Nanobody mutations against a YdhG-like protein from Caulobacter segnis

Target, the YdhG-like domain-containing protein: MVQSKATSVDDFMLEVSAERRPALDRLRALCLRTFGAEHELMAFGMPAYGPPKLPWIAFNSQKQHISLYAGQSALEAHADRLAGVDHGKGCVRWRRPEAMDFDLIAEMLEHVQARVRGA

Starting nanobody: QVQLQESGGGLVQAGGSLRLSCAASGRTSSINGMGWFRQAPGKEREFVAAINWDLLLANYADSVKGRFTISRDNAKNTVYLQMNSLKPEDTAVYYCAAILLSRSPTYEYYWGQGTQVTVSS

Residues are numbered sequentially along each chain, without an antibody numbering scheme. The site centred on target strand residues Trp56, Ile57 and Tyr69. Around them lay Phe44, the Pro51 to Pro55 loop, a helix beginning at Gln72, and the C-terminal stretch from Arg115 to Ala119. The starting nanobody covered the strands and Gln72 with CDR2, and reached the C-terminal stretch with CDR3.

All structures were computed, as was every judgment of whether binding rose, fell or held; nothing was measured. Each design was compared with its parent, the best sequence up to that point. Mutations always refer to the nanobody.

1. Leu55Pro in CDR2 with Ile99Pro in CDR3 was predicted to leave stability about unchanged. Nanobody Pro55 kept target Tyr69 and reached Gly71, but gave up Trp56 and Ile57, while Pro99 added target Pro51 to its contact with Leu54. The pose shifted, costing CDR2 backbone hydrogen bonds to target Gln72 and adding a bond to Ser73. Gains and losses may have cancelled, and the starting sequence remained the parent.

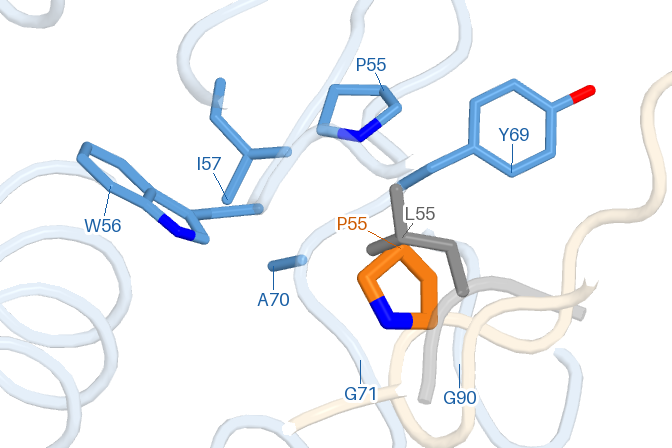
Leu55Pro near target Trp56, Ile57, Tyr69 and Gly71, with the old side chain gray, the new one orange and target residues blue. These views use one predicted model apiece and draw its polar contacts as dashes; the discussion ignores those that don't recur across predictions.

2. Gly33Pro in CDR1 with Pro105Ala in CDR3 was expected to hurt binding. Pro33 sat more firmly against target Leu54 than glycine had, but Ala105 only grazed target His39, where proline had rested. The nanobody moved, separating its Asn52 from target Leu54 and its Leu101 from target Arg115 and Ala119. Those losses plausibly outweighed the new contacts, and neither mutation was kept.

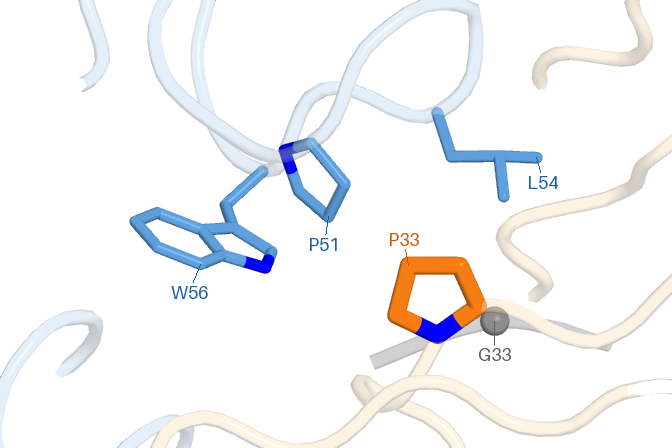
Gly33Pro near target Pro51, Leu54 and Trp56, with the old nanobody laid onto the new pose.

3. Asp54Gly in CDR2 and Ser104Asn in CDR3 were together predicted to destabilize the complex. Asp54 had formed a salt bridge with target Arg115 and hydrogen bonds to the backbone of Gln72 and Ser73. Glycine retained only the main-chain bond to Gln72, and Asn104 found no steady partner. A carboxylate suits the exposed backbone amides at the start of a helix, so its removal was the likelier cause. The parent stood.

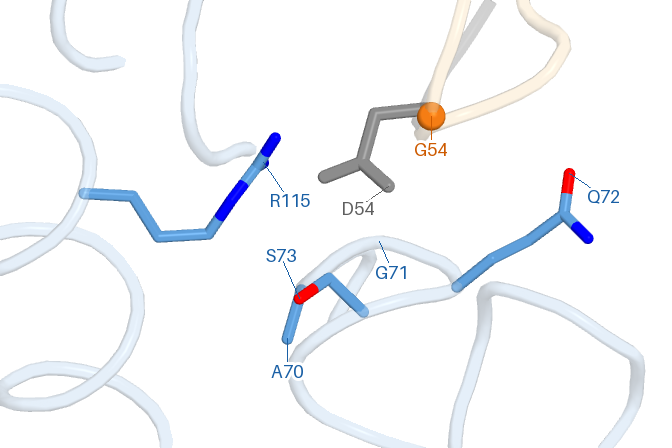
Asp54Gly beside target Gly71, Gln72, Ser73 and Arg115.

4. Asn32Tyr in CDR1 with Tyr107Asn in CDR3 was predicted to stabilize the complex. Asn32 had only brushed the target, whereas Tyr32 lay against target Leu54 and Trp56 and hydrogen-bonded to the backbone of Pro55. Tyrosine can cover such nonpolar surface while still offering a polar group. Asn107 kept target Pro51 but lost the packing and backbone bond at Lys53. The contacts pointed to Tyr32 as the gain, although the mutations were not separated. This design became the parent.

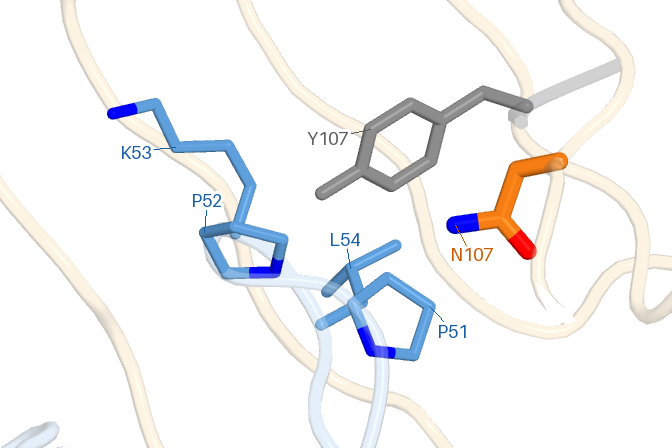
Tyr107Asn beside target Pro51, Pro52, Lys53 and Leu54.

5. Ser102Val and Pro105Asn, both in CDR3, were expected to hurt. Old and new residues alike made only glancing contacts, position 102 near target Val116 and Ala119 and position 105 near target Pro51. The contacts did not explain the result, though losing proline may have loosened the loop. Both mutations were dropped.

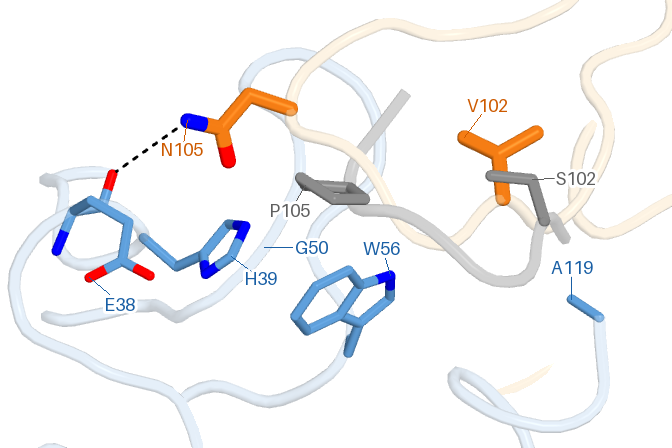
Pro105Asn and Ser102Val with target Glu38, His39, Trp56 and Ala119.

6. Trp53Phe in CDR2 with Ser104Gly in CDR3 was expected to help. Position 53 bonded to target Gln72 through its backbone before and after, and position 104 had no steady target contact in either form. Since the contacts offered no explanation, the benefit may have come from how the loops accommodated a smaller ring or a glycine. Both mutations joined Tyr32 and Asn107 in the new parent.

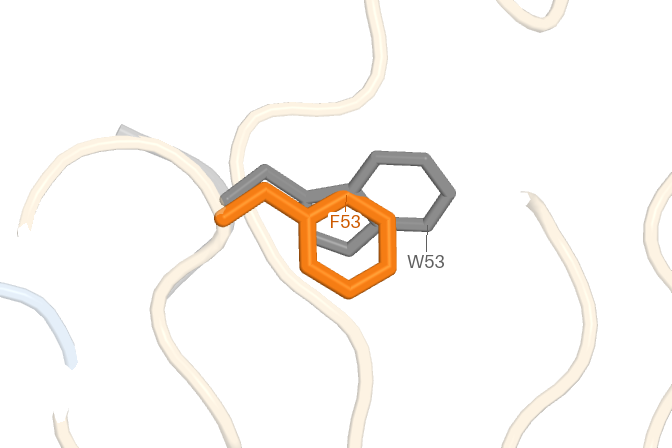
Trp53Phe, with no target residue close enough to be drawn.

7. Gly33Asn in CDR1 with Arg103Phe in CDR3 was predicted to destabilize the complex greatly. Phe103 still touched target Arg117, but could not replace the arginine's hydrogen bonds to the backbone of Arg117 and Ala119. Asn33 pressed against target Leu54, while nanobody Asn52 lost that residue and framework Phe47 lost target Lys53. As with proline, a side chain at 33 may have crowded out its neighbours. The design was set aside.

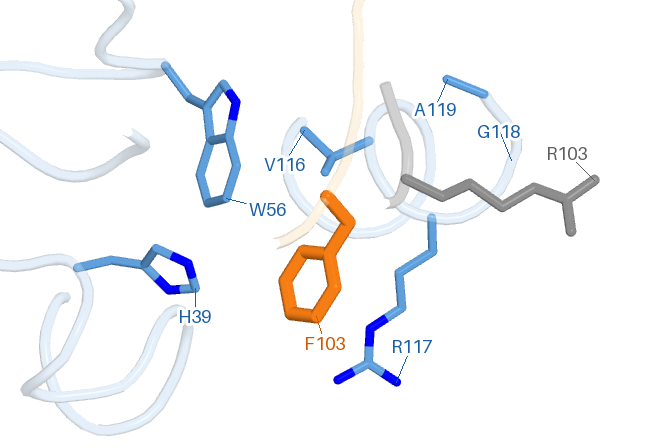
Arg103Phe near target Val116, Arg117, Gly118 and Ala119.

8. Tyr32Asn in CDR1 with Arg103Gly in CDR3 was expected to make little difference. Asn32 gave up target Trp56 and the Pro55 backbone bond, but kept Leu54 and bonded to Arg115. Gly103 lost the bonds to the target's C-terminal backbone, while nanobody Ser102 gained a backbone bond to target Trp56. The new bonds may have compensated, suggesting that neither Tyr32 nor Arg103 was indispensable. The parent was retained.

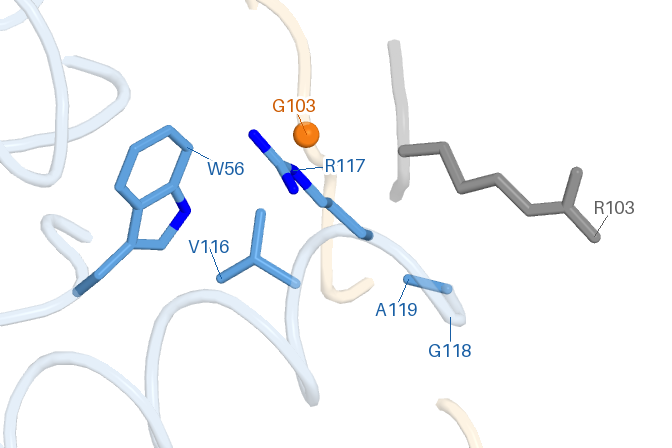
Arg103Gly near target Trp56, Val116, Arg117 and Ala119.

9. Asp54Leu in CDR2 with Ser102Phe in CDR3 was expected to hurt badly. The complex could not be modelled with confidence, so the new contacts were unknown. Leucine could reproduce neither the salt bridge to target Arg115 nor the side-chain bonding at Gln72 and Ser73. The bulky Phe102, replacing a serine that skimmed target Val116 and Ala119, may also have contributed. Neither was kept.

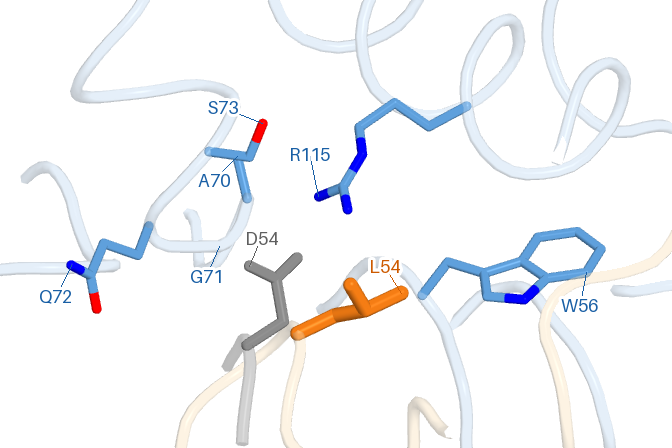
Asp54Leu with target Gly71, Gln72, Ser73 and Arg115.

10. Leu55Pro in CDR2 with Leu101Pro in CDR3 was predicted to be strongly destabilizing. Nanobody Pro55 again left target Trp56 and Ile57, and Pro101 held only Val116, releasing Arg115 and Ala119. The pose shifted, breaking backbone bonds from CDR2 to target Gln72 and the bond from Tyr32 to target Pro55. Because Leu55Pro had been tolerated in design 1, suspicion fell on Pro101, although the parent and partner mutation differed. Both were discarded.

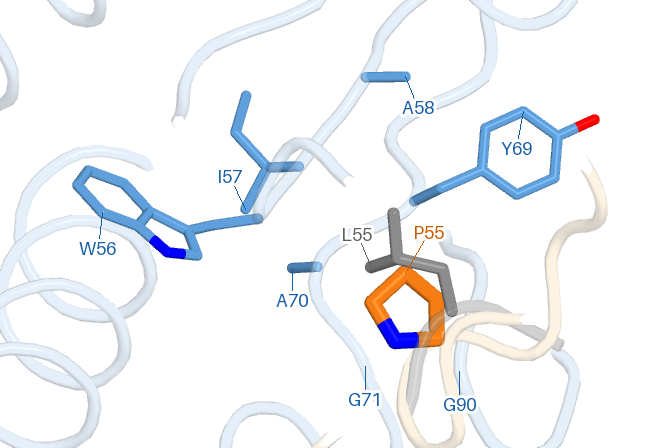
Leu55Pro with target Trp56, Ile57, Tyr69 and Gly71.

11. For Asn59Gln in CDR2 with Leu101His in CDR3, the prediction was a large loss of stability. Gln59 kept target Phe44 and added a bond to the Lys53 backbone. His101, however, made no steady contact where leucine had met target Arg115, Val116 and Ala119. The more polar ring seemed poorly suited to that largely aliphatic patch, though Gln59 could not be cleared. The parent stayed.

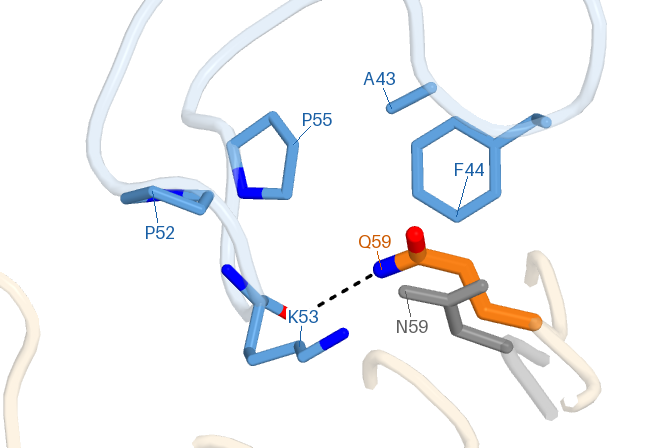
Asn59Gln near target Phe44, Pro52 and Lys53.

12. Tyr32Asn and Gly33Ala, neighbours in CDR1, were expected to hurt. Asn32 kept target Leu54 but lost Trp56 and the Pro55 backbone bond, this time without bonding to Arg115. Ala33 scarcely reached the target, yet nanobody Asn52 again lost target Leu54, as it had with proline and asparagine at 33. Even a methyl group may have been too much there. The pair was not carried forward.

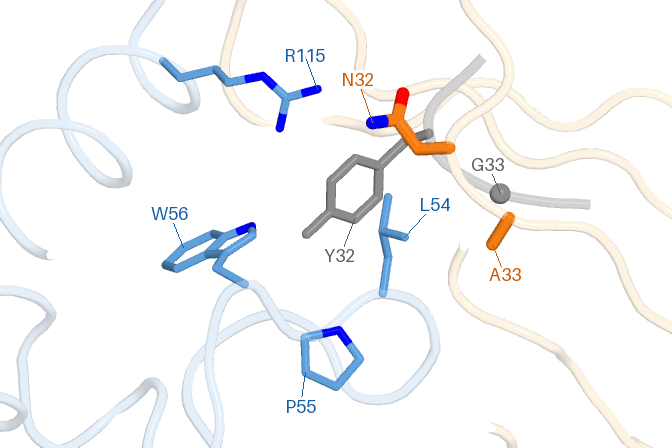
Tyr32Asn and Gly33Ala with target Leu54, Pro55, Trp56 and Arg115.

13. Asn52Leu and Asn59Tyr, both in CDR2, were predicted to destabilize the complex severely. Leu52 lay against target Leu54 and Pro55 but could not form asparagine's bond to the Pro55 backbone. Tyr59 kept target Phe44 and added packing and a backbone bond at Lys53, which framework Phe47 no longer touched. An unsatisfied target backbone group or crowding by tyrosine could have been responsible. Neither mutation was adopted.

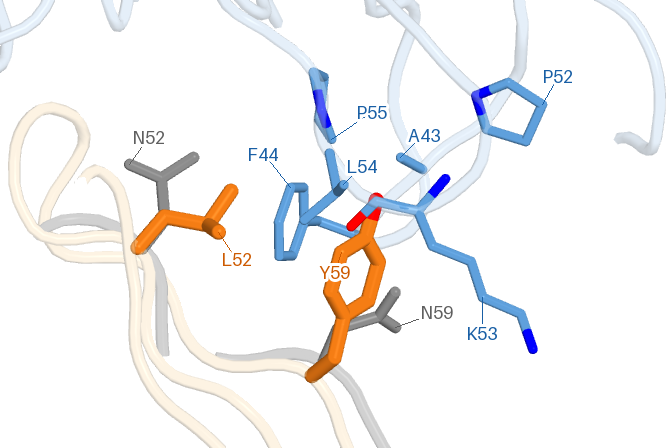
Asn59Tyr and Asn52Leu with target Phe44, Lys53, Leu54 and Pro55.

14. Asp54Leu with Leu57Val, both in CDR2, was expected to hurt greatly. As in design 9, no reliable pose emerged. Valine shortened a side chain that had reached target Phe44 and Tyr69, but the mutation common to both designs was Asp54Leu. That strengthened the inference that the pocket by target Gln72, Ser73 and Arg115 favored a carboxylate. The parent was unchanged.

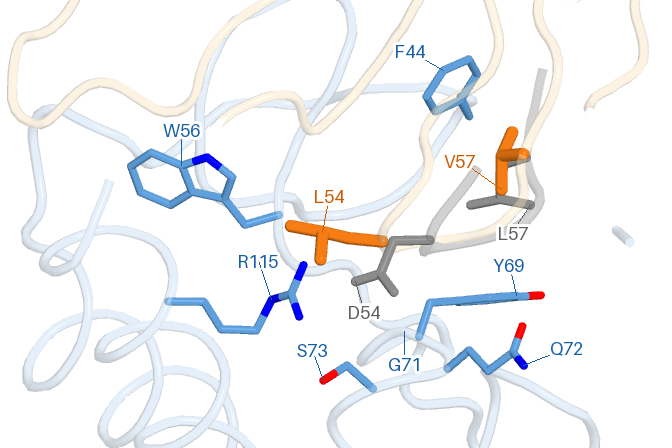
Asp54Leu and Leu57Val with target Phe44, Tyr69, Gln72 and Arg115.

15. Leu56Pro in CDR2 with Leu101Ile in CDR3 was predicted to destabilize the complex. Nanobody Pro56 kept target Lys89 and traded Gln72 for Tyr69. Nearby, nanobody Leu55 moved from target Trp56 and Ile57 toward Ala70 and Gly71, and Phe53 lost its bond to target Gln72. Ile101 reached only target Val116, suggesting that leucine's shape mattered as well as its hydrophobicity. Either change could have been costly, and both were dropped.

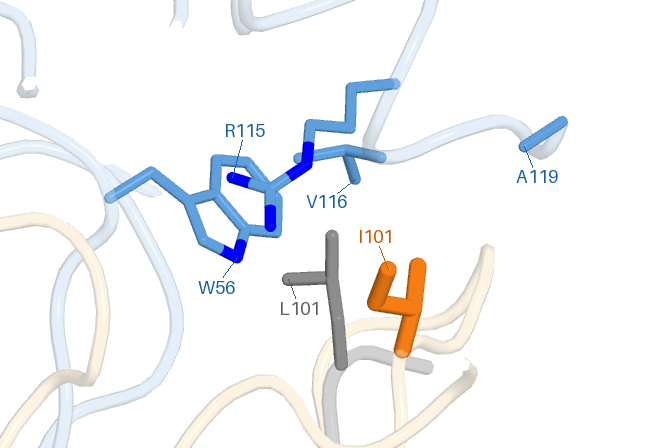
Leu101Ile near target Trp56, Arg115, Val116 and Ala119.

16. Leu55Phe with Leu57Gly, both in CDR2, was expected to hurt. Phe55 kept target Ile57 and Tyr69 and reached Phe44 and Gly90, but left Trp56. Gly57 lost target Tyr69 and only grazed Phe44. Nanobody Phe53 lost its bond to target Gln72, and Asp54 its bonds to the Gln72 and Ser73 backbone, so redistributing the bulk apparently disturbed the polar anchor. New bonds elsewhere did not make up for it, and the parent remained.

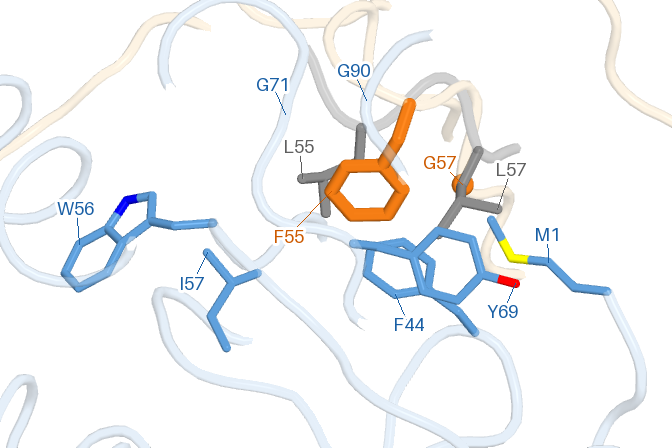
Leu55Phe and Leu57Gly with target Phe44, Trp56, Ile57 and Tyr69.

17. Tyr32Ile in CDR1 with Asn59Tyr in CDR2 was predicted to destabilize the complex markedly. Ile32 retained target Leu54 but neither Trp56 nor the Pro55 backbone bond. Tyr59 again added target Lys53 to Phe44. Every design with a larger residue at 59 had now fared far worse despite added contact there, though each carried another plausible cause. This one was also set aside.

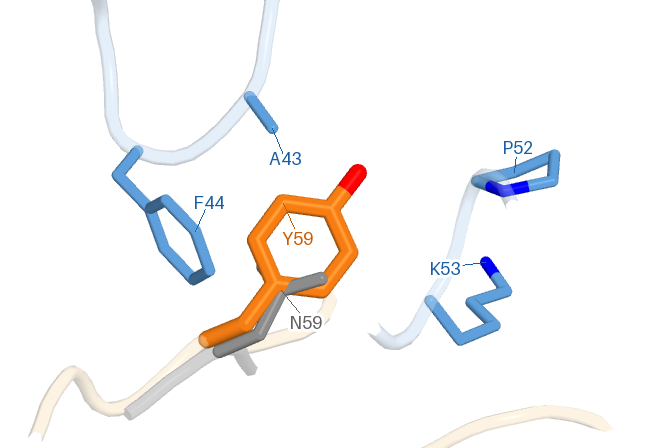
Asn59Tyr near target Ala43, Phe44, Pro52 and Lys53.

18. Tyr32Arg with Gly33Asp, both in CDR1, was expected to hurt severely. The modelled pose was too uncertain to read contacts from. The mutations put charges where the parent had faced nonpolar target Leu54 and Trp56, and Arg32 might also have been repelled by target Arg115. Neither was retained.

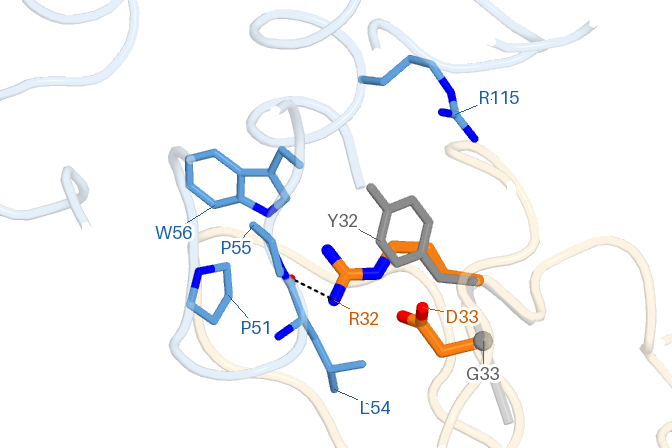
Tyr32Arg and Gly33Asp with target Leu54, Pro55, Trp56 and Arg115.

The best overall was design 6, carrying Asn32Tyr, Trp53Phe, Ser104Gly and Tyr107Asn. It was predicted to form a far more stable complex than the starting nanobody, with a confidently modelled interface.

Final nanobody: QVQLQESGGGLVQAGGSLRLSCAASGRTSSIYGMGWFRQAPGKEREFVAAINFDLLLANYADSVKGRFTISRDNAKNTVYLQMNSLKPEDTAVYYCAAILLSRGPTNEYYWGQGTQVTVSS

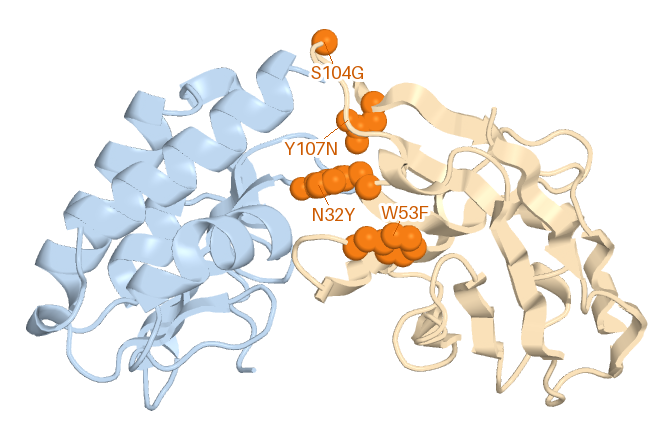
The final complex, with the target pale blue, the nanobody pale orange and the side chains that differ from the start as orange spheres.

Because mutations came in pairs, preferences at single positions remain inferences. The predictions favored an interface carried by CDR2: aspartate at 54 against target Gln72, Ser73 and Arg115, leucines at 55 to 57 over the target's strands, Phe44 and Lys89, and asparagine at 52 bonded to the target Pro55 backbone. On either side, they favored tyrosine at 32 over target Leu54 and Trp56, and leucine at 101 against target Arg115, Val116 and Ala119. Arginine at 103 bonded to the target's C-terminal backbone, though glycine was tolerated in one pairing. Phe53 and Gly104 were favored together, for reasons the contacts did not reveal.

The predictions argued against removing the carboxylate at 54, adding a side chain at 33, enlarging Asn59, replacing Leu101 or Pro105, and placing charges at 32 and 33. Extra contact at one position was often a poor trade when the design also lost backbone hydrogen bonds or displaced neighbouring side chains.